# Designing a Minibinder for a UpxY Family Antiterminator, Swap by Swap

The target is a UpxY family transcription antiterminator from *Marseilla massiliensis*, and the binder is a 63-residue minibinder.

Target sequence: MCSVDDSVTALPNEESGERRQWFVLCDMKPVHAKLPAYKLLAMRGIVCFTPMHERVFTQGGKRRRELVPVVQDLLFARSTLSVLSPIIEATPTLRYRFVRNYHNRHMTVPDEEMERFMRAVNTADSPRYYRPDEITPAMLGRTVRIVGGPLDGYEGRLLKLRGTRTRRLLVELPNLLSVGVDVSPEYVEVV

Starting binder: MSKEEERARLKKELNELFFKMYRMQQEYDARGDRMSPEEKEKYFKEMEELLDELDKVIEKLEQ

Predicted starting complex, target first:
């Protein structure tokens, strides 16, 4: 008869009544760290999301590729405070982000909003990410609603694109990150 | 399949793995206190396998 280690099998939600939510973290680890934060957290049973893209550069006359976060320092972790806080306290490179002007309110993303963002990312063959400072008013077109297809019910602004027939919907995590997703014109309804 | 097409497929797989791990945990949250120890062990084993797949996809993209 094997006993189960309570510290391994007990989840804070089950014991404390807390629900997991997406915390927005600042990850100060170097890009090429031997143990990236997403892996450190995942090994502890914490689900993460870090949007990544390839960076191409030349080293020693050869083209090299590396996978890096789209937004430096930005990491999403789905957990509870009771589970996540001890880990962050033990990890000097990880910090919570807080709501602007409310340093006692952890910045979080509701499951519904994160799921909408991740679904948009997964419907695109070549999603294009944008930081908040990369989006100017001049880039934004009409507000639309998507009627039909995999993004049915989505609302947002189209990006103004020159030299192409594609329509690109901007799907946002406000003040954090956006993704541009190509949509078929027949699904687009101007609102 | 061209090299660029294969890399696009791997990047799509990467994001699908992040999403799948989230969905599995969300389902675990909904049922975790009603799961047997065997069902919980299966969940943790499957999550470990997904982490392994994630690592392999990242490794391929960094080649």
């Amino acid at each position: 008869m094997c006993s189960v280690d309570d510290s391994v099998t007990a989840l804070p939600n089950e014991e404390s009544g807390e629900r997991r939510q997406w915390f927005v973290l600042c990850d100060m680890k170097p890009v090429h760290a031997k143990l990236p934060a997403y892996k450190l957290l995942a090994m502890r049973g914490i689900v993460c999301f870090t949007p990544m893209h390839e960076r191409v550069f030349t080293q020693g006359g050869k083209r090299r590729r590396e996978l890096v976060p789209v937004v430096q320092d930005l990491l999403f972790a789905r957990s509870t405070l009771s589970v996540l806080s001890p880990i962050i306290e033990a990890t000097p490179t990880l910090r919570y982000r807080f709501v602007r002007n409310y340093h006692n309110r952890h910045m979080t993303v509701p499951d519904e909003e994160m799921e909408r963002f991740m679904r948009a990312v997964n419907t695109a063959d070549s999603p294009r990410y944008y930081r908040p400072d990369e989006i100017t008013p001049a880039m934004l077109g009409r507000t639309v609603r998507i009627v039909g297809g995999p993004l049915d019910g989505y609302e947002g602004r189209l990006l103004k694109l020159r030299g192409t027939r594609t329509r690109r919907l901007l799907v946002e995590l406000p003040n954090l990150l956006s993704v541009g997703v190509d949509v078929s014109p027949e699904y687009v309804e101007v609102v | 399949m061209s090299k660029e097409e294969e890399r696009a497929r791997l990047k799509k797989e990467l994001n699908e793995l992040f999403f799948k791990m989230y969905r599995m945990q969300q389902e675990y949250d909904a049922r975790g206190d009603r799961m047997s120890p065997e069902e919980k062990e299966k969940y943790f084993k499957e999550m470990e396998e997904l982490l392994d797949e994630l690592d392999k996809v990242i490794e391929k993209l960094e080649q």

Nothing here has been measured in a lab: the structures are computed, and each effect is called from how a structure prediction model scores the interface.

## Round 1: Asn15 to Thr, Gln25 to Gly, Leu51 to Ile

What happens when two helix 1 residues and one helix 2 residue all change? Predicted affinity falls, and the starting design remains the parent. Gln25 had lain against the target's Arg20 and Val47 and hydrogen-bonded to Arg78 and the backbone of Gly45; Gly25 only grazes Val47. Thr15 has a looser hold on Val121 than Asn15 had, while Ile51 moves from Ala42 to Lys39 and Met43. The binder also shifts. Glycine has no side chain to replace glutamine's contacts, which may be part of the loss, but the three swaps can't be separated.

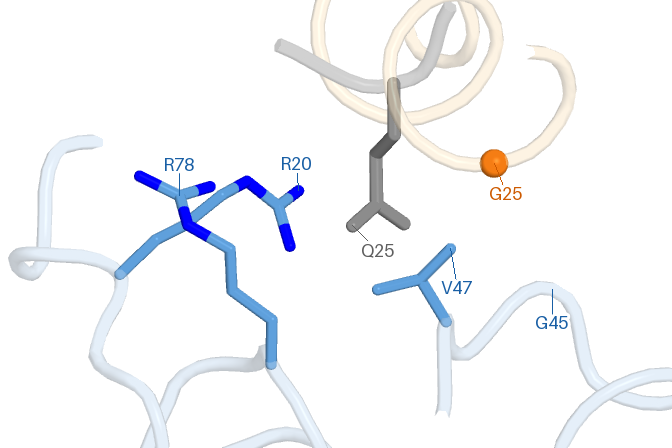
Gln25 to Gly, with the old side chain in gray, the new residue in orange and the target's Arg20, Gly45, Val47 and Arg78 in blue. Throughout, dashed lines are the polar contacts of just the one model drawn; the discussion ignores those that don't recur across predictions.

## Round 2: Lys11 to Gln, Asp29 to Trp

Can helix 1 trade two charged residues for a neutral one and a large aromatic? This variant scores far below the parent, which stays. Lys11 had a salt bridge with the target's Glu54, and Gln11 finds no lasting partner. Asp29 had bridged Arg20 and Arg78; Trp29 instead lies against Arg20 and Val83. The pose shifts, and a new salt bridge from Lys12 to Asp125 doesn't rescue the score. Losing charges that faced opposite charges probably hurts.

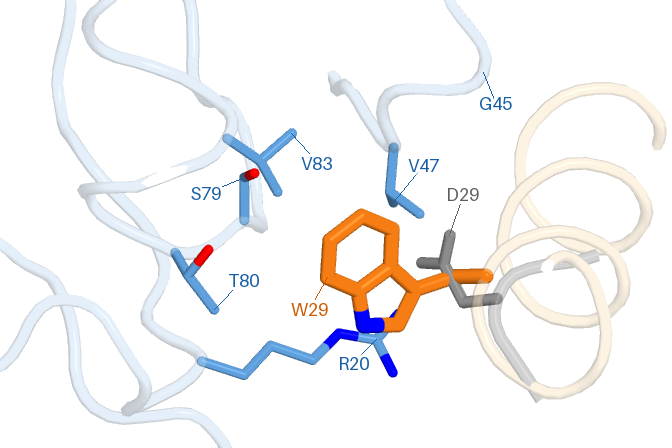
Asp29 to Trp, with the old binder laid onto the new pose, near the target's Arg20, Gly45, Val47, Ser79, Thr80 and Val83.

## Round 3: Phe18 to Leu, Asp29 to Gly, Glu62 to Arg

How do a smaller greasy residue at 18, no side chain at 29 and a reversed charge at 62 work together? They are predicted to weaken binding severely, so the parent is unchanged. Phe18 had nestled against the target's Cys48 and Phe49, whereas Leu18 merely brushes Met52. Gly29 loses both salt bridges to Arg20 and Arg78, and Arg62 settles against His32. The whole binder moves. Leucine is smaller than phenylalanine and may fill this site poorly, though any of the three could be to blame.

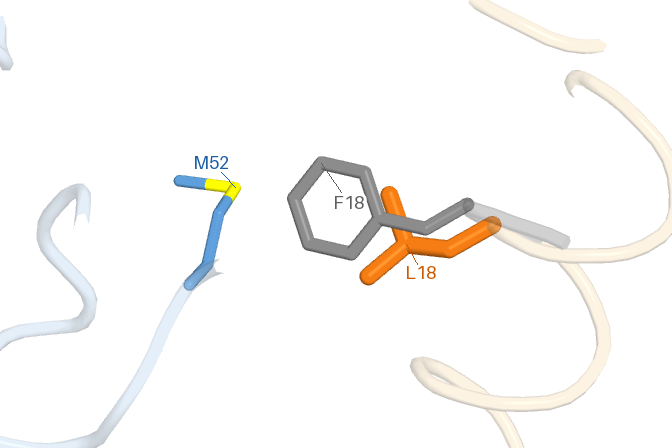
Phe18 to Leu beside the target's Met52, with the old binder laid onto the new pose.

## Round 4: Tyr22 to Phe, Leu51 to Asn

Does helix 1 need the hydroxyl of Tyr22, and does helix 2 need a greasy residue at 51? The pair outperforms the parent in silico, and both swaps carry forward. Phe22 gives up a hydrogen bond to the target's Glu115 but still packs against Trp22, Arg78 and Glu115, and adds Asp111, Met114 and Met118. Asn51 has only a light touch on Ala42, where Leu51 had packed. Nearby, Gln26 gains a hydrogen bond to Asp111. A purely hydrophobic ring probably suits the methionines here, but the two swaps were not tested apart.

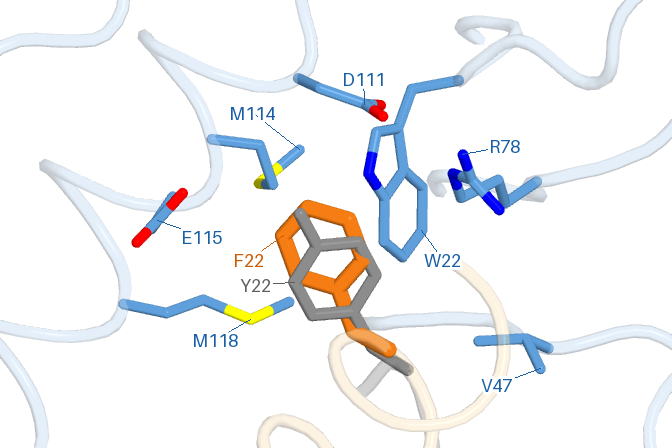
Tyr22 to Phe among the target's Trp22, Val47, Arg78, Asp111, Met114, Glu115 and Met118.

## Round 5: Arg23 to Trp, Gln25 to Met

Would two bulky, uncharged side chains serve helix 1 better? There is a large predicted loss, and the parent stays. In the parent, Arg23 bridges the target's Glu115 despite sitting near Arg119, and Gln25 rests on Arg20 and Val47 while hydrogen-bonding to Arg78. With Trp23 and Met25, the model can't place the binder with confidence, so new contacts can't be read. Neither newcomer can form a salt bridge, a plausible but unproven cause.

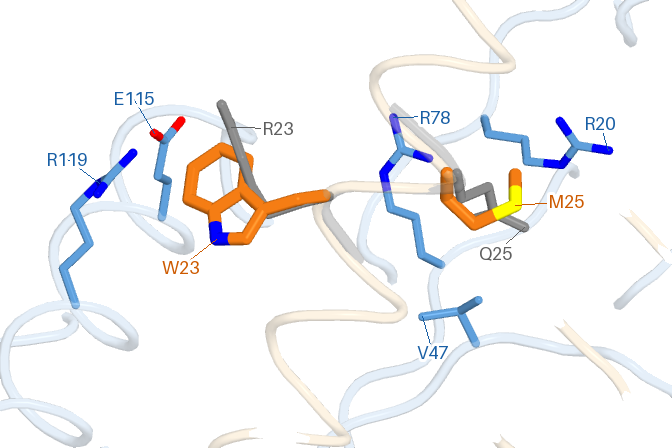
Arg23 to Trp and Gln25 to Met, laid onto the earlier design's pose, near the target's Arg20, Val47, Arg78, Glu115 and Arg119.

## Round 6: Phe22 to Tyr, Gln25 to Thr

What if the hydroxyl returns at 22 while 25 gets a shorter polar residue? The double swap scores far below the parent, which is kept. Phe22's broad packing, from the target's Trp22 to Met118, is no longer reliably predicted, nor is Gln25's hold on Arg20, Val47 and Arg78. Tyr22 was compatible with a defined pose in the starting design, so the shorter Thr25 may matter more, but this pairing can't settle it.

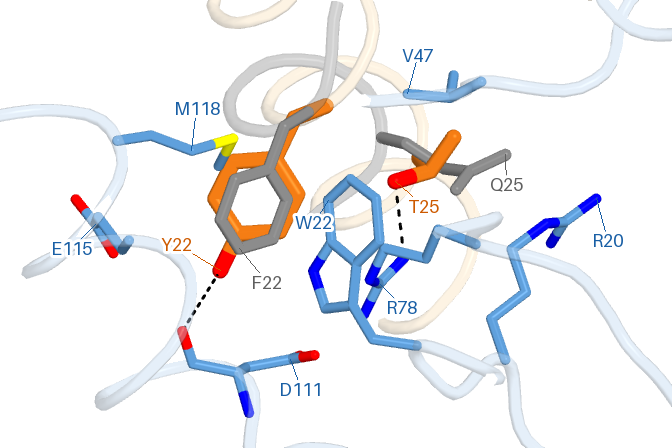
Phe22 to Tyr and Gln25 to Thr near the target's Arg20, Trp22, Val47, Arg78, Asp111, Glu115 and Met118.

## Round 7: Asn15 to Tyr, Phe19 to Asp, Gln25 to Asp

Can helix 1 take a larger residue at 15 and acids at 19 and 25? Predicted affinity falls sharply, leaving the parent in place. Asn15 had packed on the target's Val121, and Phe19 on Glu115, Met118 and Arg119. After the swaps, the binding pose becomes uncertain. Asp19 would put a negative charge where a greasy ring had sat, close to the acidic Glu115, which is a likely problem among three possible ones.

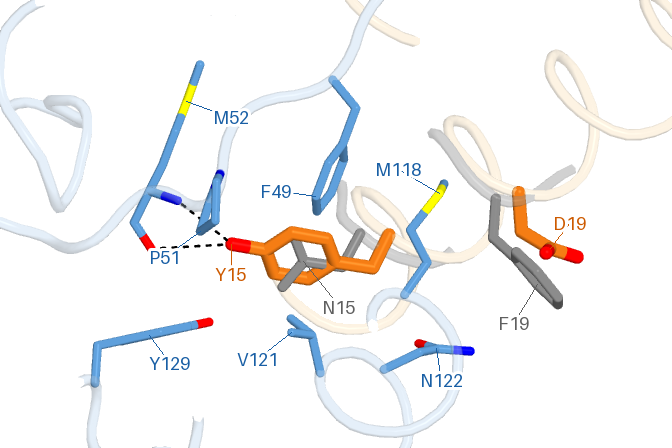
Asn15 to Tyr and Phe19 to Asp near the target's Phe49, Pro51, Met52, Met118, Val121, Asn122 and Tyr129.

## Round 8: Glu16 to Arg, Phe18 to Asn, Arg23 to Tyr

How does helix 1 respond to a reversed charge, a polar residue for an aromatic one, and an aromatic one for a charge? It is predicted to bind much more weakly, and the parent holds. Position 16 keeps its hydrogen bond to the target's Asn122, since the binder's backbone makes it. Tyr23 even finds hydrogen bonds to Glu115 and Arg119. Asn18, however, only skims Val47, Cys48 and Met118, and the shifted pose loses Lys11's bridge to Glu54. Polar asparagine is probably a poor stand-in for phenylalanine at 18.

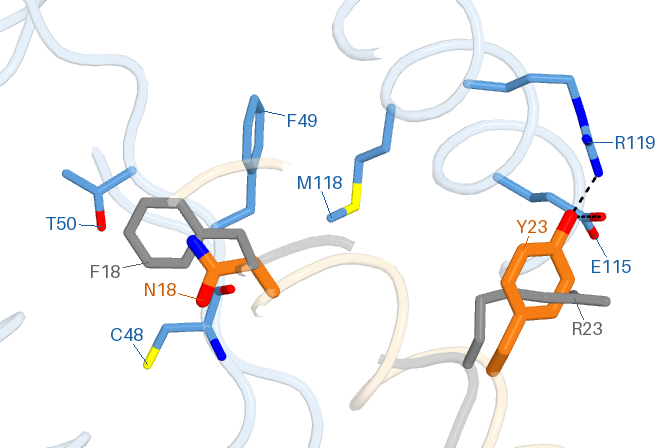
Phe18 to Asn and Arg23 to Tyr near the target's Cys48, Phe49, Thr50, Glu115, Met118 and Arg119.

## Round 9: Arg7 to Gln, Phe22 to Leu, Gln26 to Leu

Can helix 1 manage with a neutral residue at 7 and leucines at 22 and 26? The trio underperforms the parent by a wide margin in silico, so nothing is carried forward. Arg7 had bridged the target's Glu54, Phe22 had packed across Trp22, Met114 and Met118, and Gln26 had hydrogen-bonded to Asp111. None of this survives in a confident prediction. Leu22 lacks an aromatic ring, which may matter, but the swaps came together.

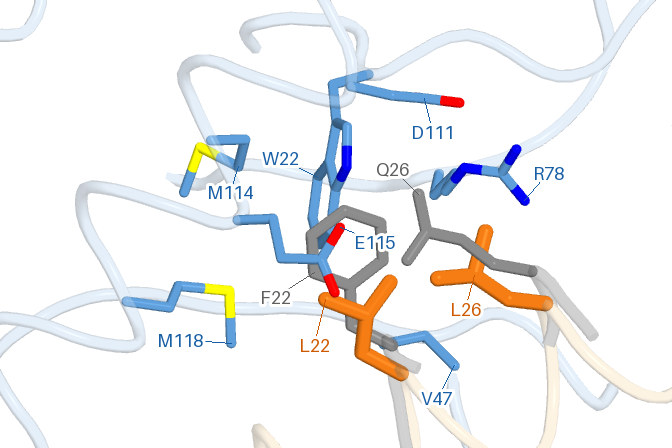
Phe22 to Leu and Gln26 to Leu near the target's Trp22, Val47, Arg78, Asp111, Met114, Glu115 and Met118.

## Round 10: Met47 to Tyr, Ile58 to Val

What do a larger aromatic at 47 and a slightly smaller residue at 58 do for helix 2? Predicted affinity is essentially level, and the parent stays. Met47 had packed on the target's Val47; Tyr47 instead hydrogen-bonds to the backbone of Ala42 and leans on Gly45. Val58 keeps Leu67 but loses Tyr38, as expected of a smaller side chain. Gains and losses may simply offset each other.

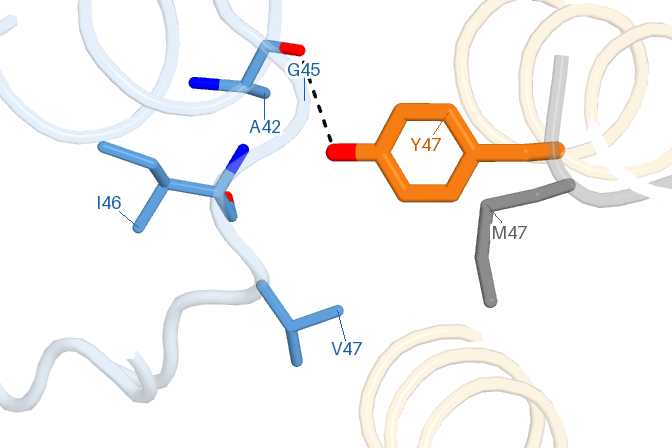
Met47 to Tyr near the target's Ala42, Gly45, Ile46 and Val47.

## Round 11: Arg7 to Leu, Lys11 to Asn, Gln26 to Arg

What if helix 1 loses two positive charges near one end and gains one further along? The variant scores above the parent and replaces it, with all three swaps kept. Leu7 gives up a salt bridge with the target's Glu54 but packs over Glu54, Arg65, Glu66 and Leu67. Asn11 also loses a bridge to Glu54, and now hydrogen-bonds to the backbone of Met52. Arg26 bridges both Asp111 and Glu115. A positive charge facing two acids is a sensible source of the predicted gain, though credit can't be divided.

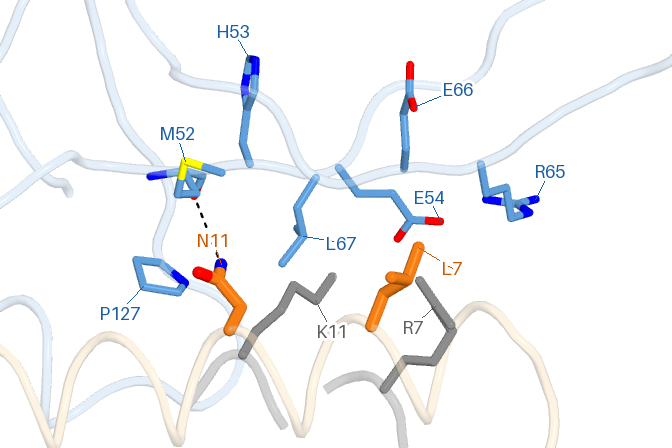
Arg7 to Leu and Lys11 to Asn near the target's Met52, His53, Glu54, Arg65, Glu66, Leu67 and Pro127.

## Round 12: Lys3 to Arg, Phe44 to Glu, Leu61 to Ile

Do two conservative swaps, plus an acid for an aromatic at 44, matter? The score barely moves, and the parent remains. Arg3 hydrogen-bonds to the backbone of the target's Arg65 but sits near the like-charged Arg64. Position 44 touches nothing before or after, and Ile61 still packs on Leu67. Similar side chains doing similar jobs probably explain the flat result.

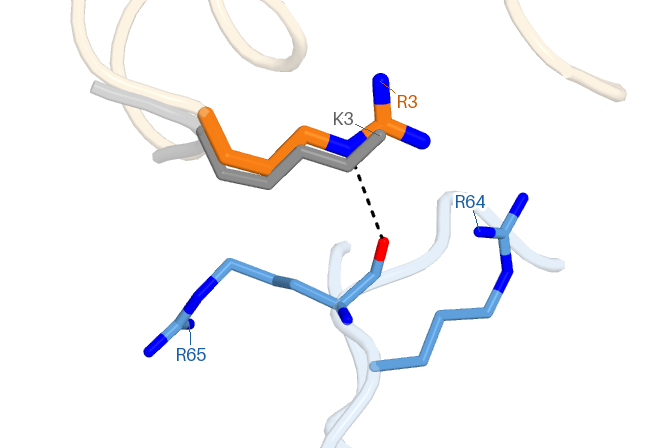
Lys3 to Arg near the target's Arg64 and Arg65.

## Round 13: Gln25 to Trp, Arg26 to Asp

Can neighboring helix 1 positions take a big aromatic and a reversed charge? The predicted loss is large, and the parent stands. Gln25 had contacted the target's Arg20, Val47 and Arg78, while Arg26 had bridged Asp111 and Glu115. The model now finds no trustworthy arrangement. Asp26 would set a negative charge facing two others, a likely source of repulsion, although Trp25 may contribute.

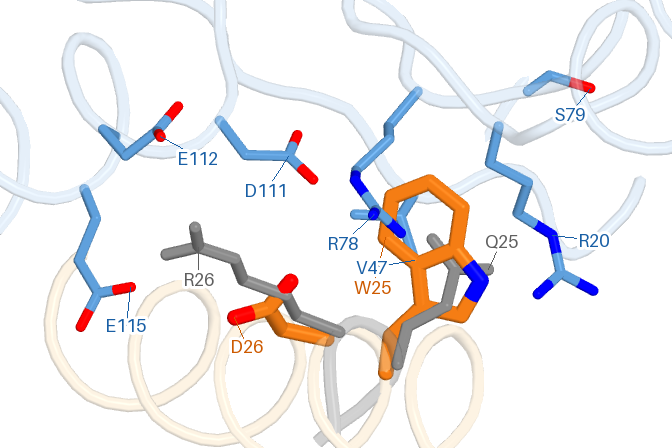
Gln25 to Trp and Arg26 to Asp, laid onto the earlier design's pose, near the target's Arg20, Val47, Arg78, Ser79, Asp111, Glu112 and Glu115.

## Round 14: Asp29 to Asn, Met47 to Ile

Is the charge on Asp29 needed, or will a similarly sized neutral residue do, with Ile at 47? The pair is predicted to weaken binding greatly, so the parent is retained. Asp29 had bridged the target's Arg20 and Arg78; Met47 had made only slight contact with Val47. The predicted pose loses its certainty. Asparagine carries no charge to offer the two arginines, the likelier cause given how little Met47 was doing.

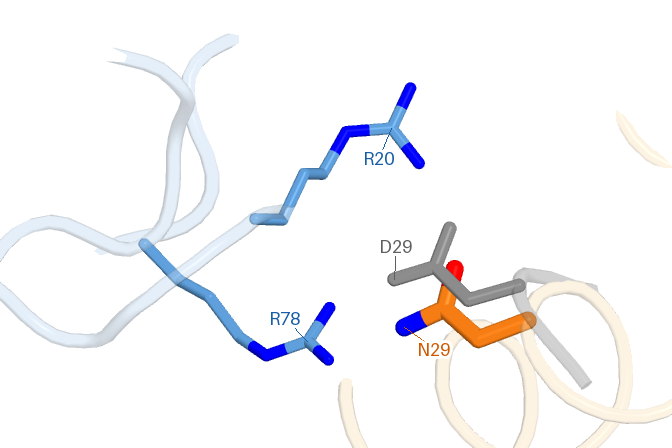
Asp29 to Asn, laid onto the earlier design's pose, near the target's Arg20 and Arg78.

## Round 15: Glu4 to Lys, Leu61 to Ile

What does reversing the charge at position 4 do, alongside a subtle reshaping at 61? In silico the variant matches the parent, which keeps its place. Glu4 had bridged the target's Arg65 while crowding the like-charged Glu54. Lys4 still lies along Arg65, now with like charges close together, and Ile61 keeps Leu67. The contacts alone would suggest a loss, so they don't explain the tie.

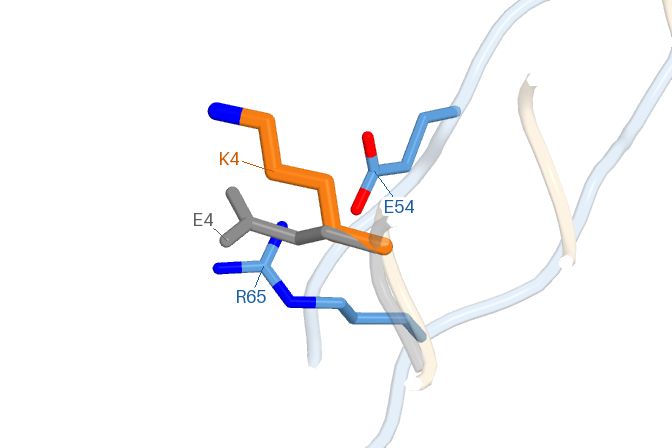
Glu4 to Lys near the target's Glu54 and Arg65.

## Round 16: Phe18 to Met, Arg23 to Met

Can methionine replace both an aromatic and a charged residue on helix 1? Predicted affinity holds steady, and the parent is not replaced. Phe18 had packed on the target's Cys48, Phe49 and Thr50; Met18 keeps Phe49 and picks up Tyr38. Arg23 had sat near the like-charged Arg119, while Met23 packs on Glu115. Methionine is also large and hydrophobic, which may be why position 18 accepts it.

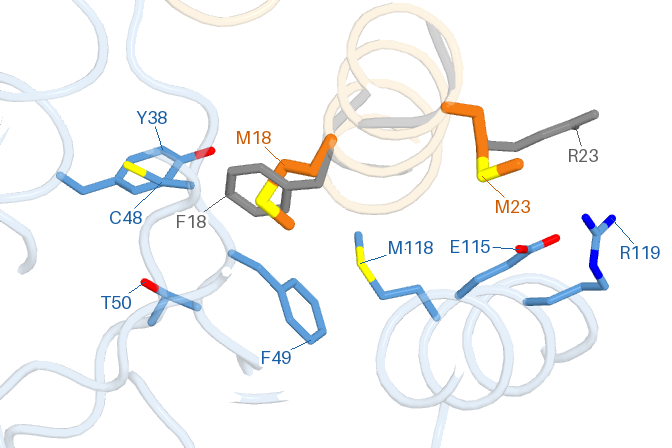
Phe18 to Met and Arg23 to Met near the target's Tyr38, Cys48, Phe49, Thr50, Glu115, Met118 and Arg119.

## The design that comes out on top

The best design is the parent set in round 11, carrying Leu7, Asn11, Phe22, Arg26 and Asn51. It scores far above the starting binder.

Final binder: MSKEEELARLNKELNELFFKMFRMQREYDARGDRMSPEEKEKYFKEMEELNDELDKVIEKLEQ

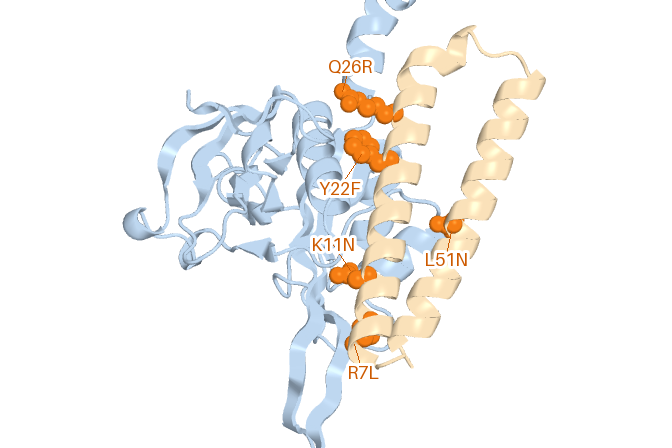
The whole final complex, with the target in pale blue, the binder in pale orange and the side chains that differ from the start as orange spheres.

## What this target wants from a binder

Helix 1 carries most of the predicted interface. At its center, the predictions favor Phe at 22, against the target's Trp22, Met114 and Met118, and a large hydrophobic residue at 18: Phe and Met score alike, while Leu and Asn appear only in losing rounds. Phe19 is worth keeping, though only Asp was tried there.

Charge should complement the target. Asp29 faces Arg20 and Arg78, and every round that replaced it lost badly. Arg26 faces Asp111 and Glu115, so an acid there is best avoided. Gln25 also looks hard to replace: Gly, Met, Thr, Asp and Trp all came with losses, though always alongside other swaps.

Near the start of the helix, Leu7 and Asn11 belong to a winning trio, which suggests that packing and backbone hydrogen bonding can make up for lost salt bridges to Glu54. Positions 3, 4, 44, 58 and 61 tolerated the swaps tried, making them reasonable places to explore, but with little predicted gain so far.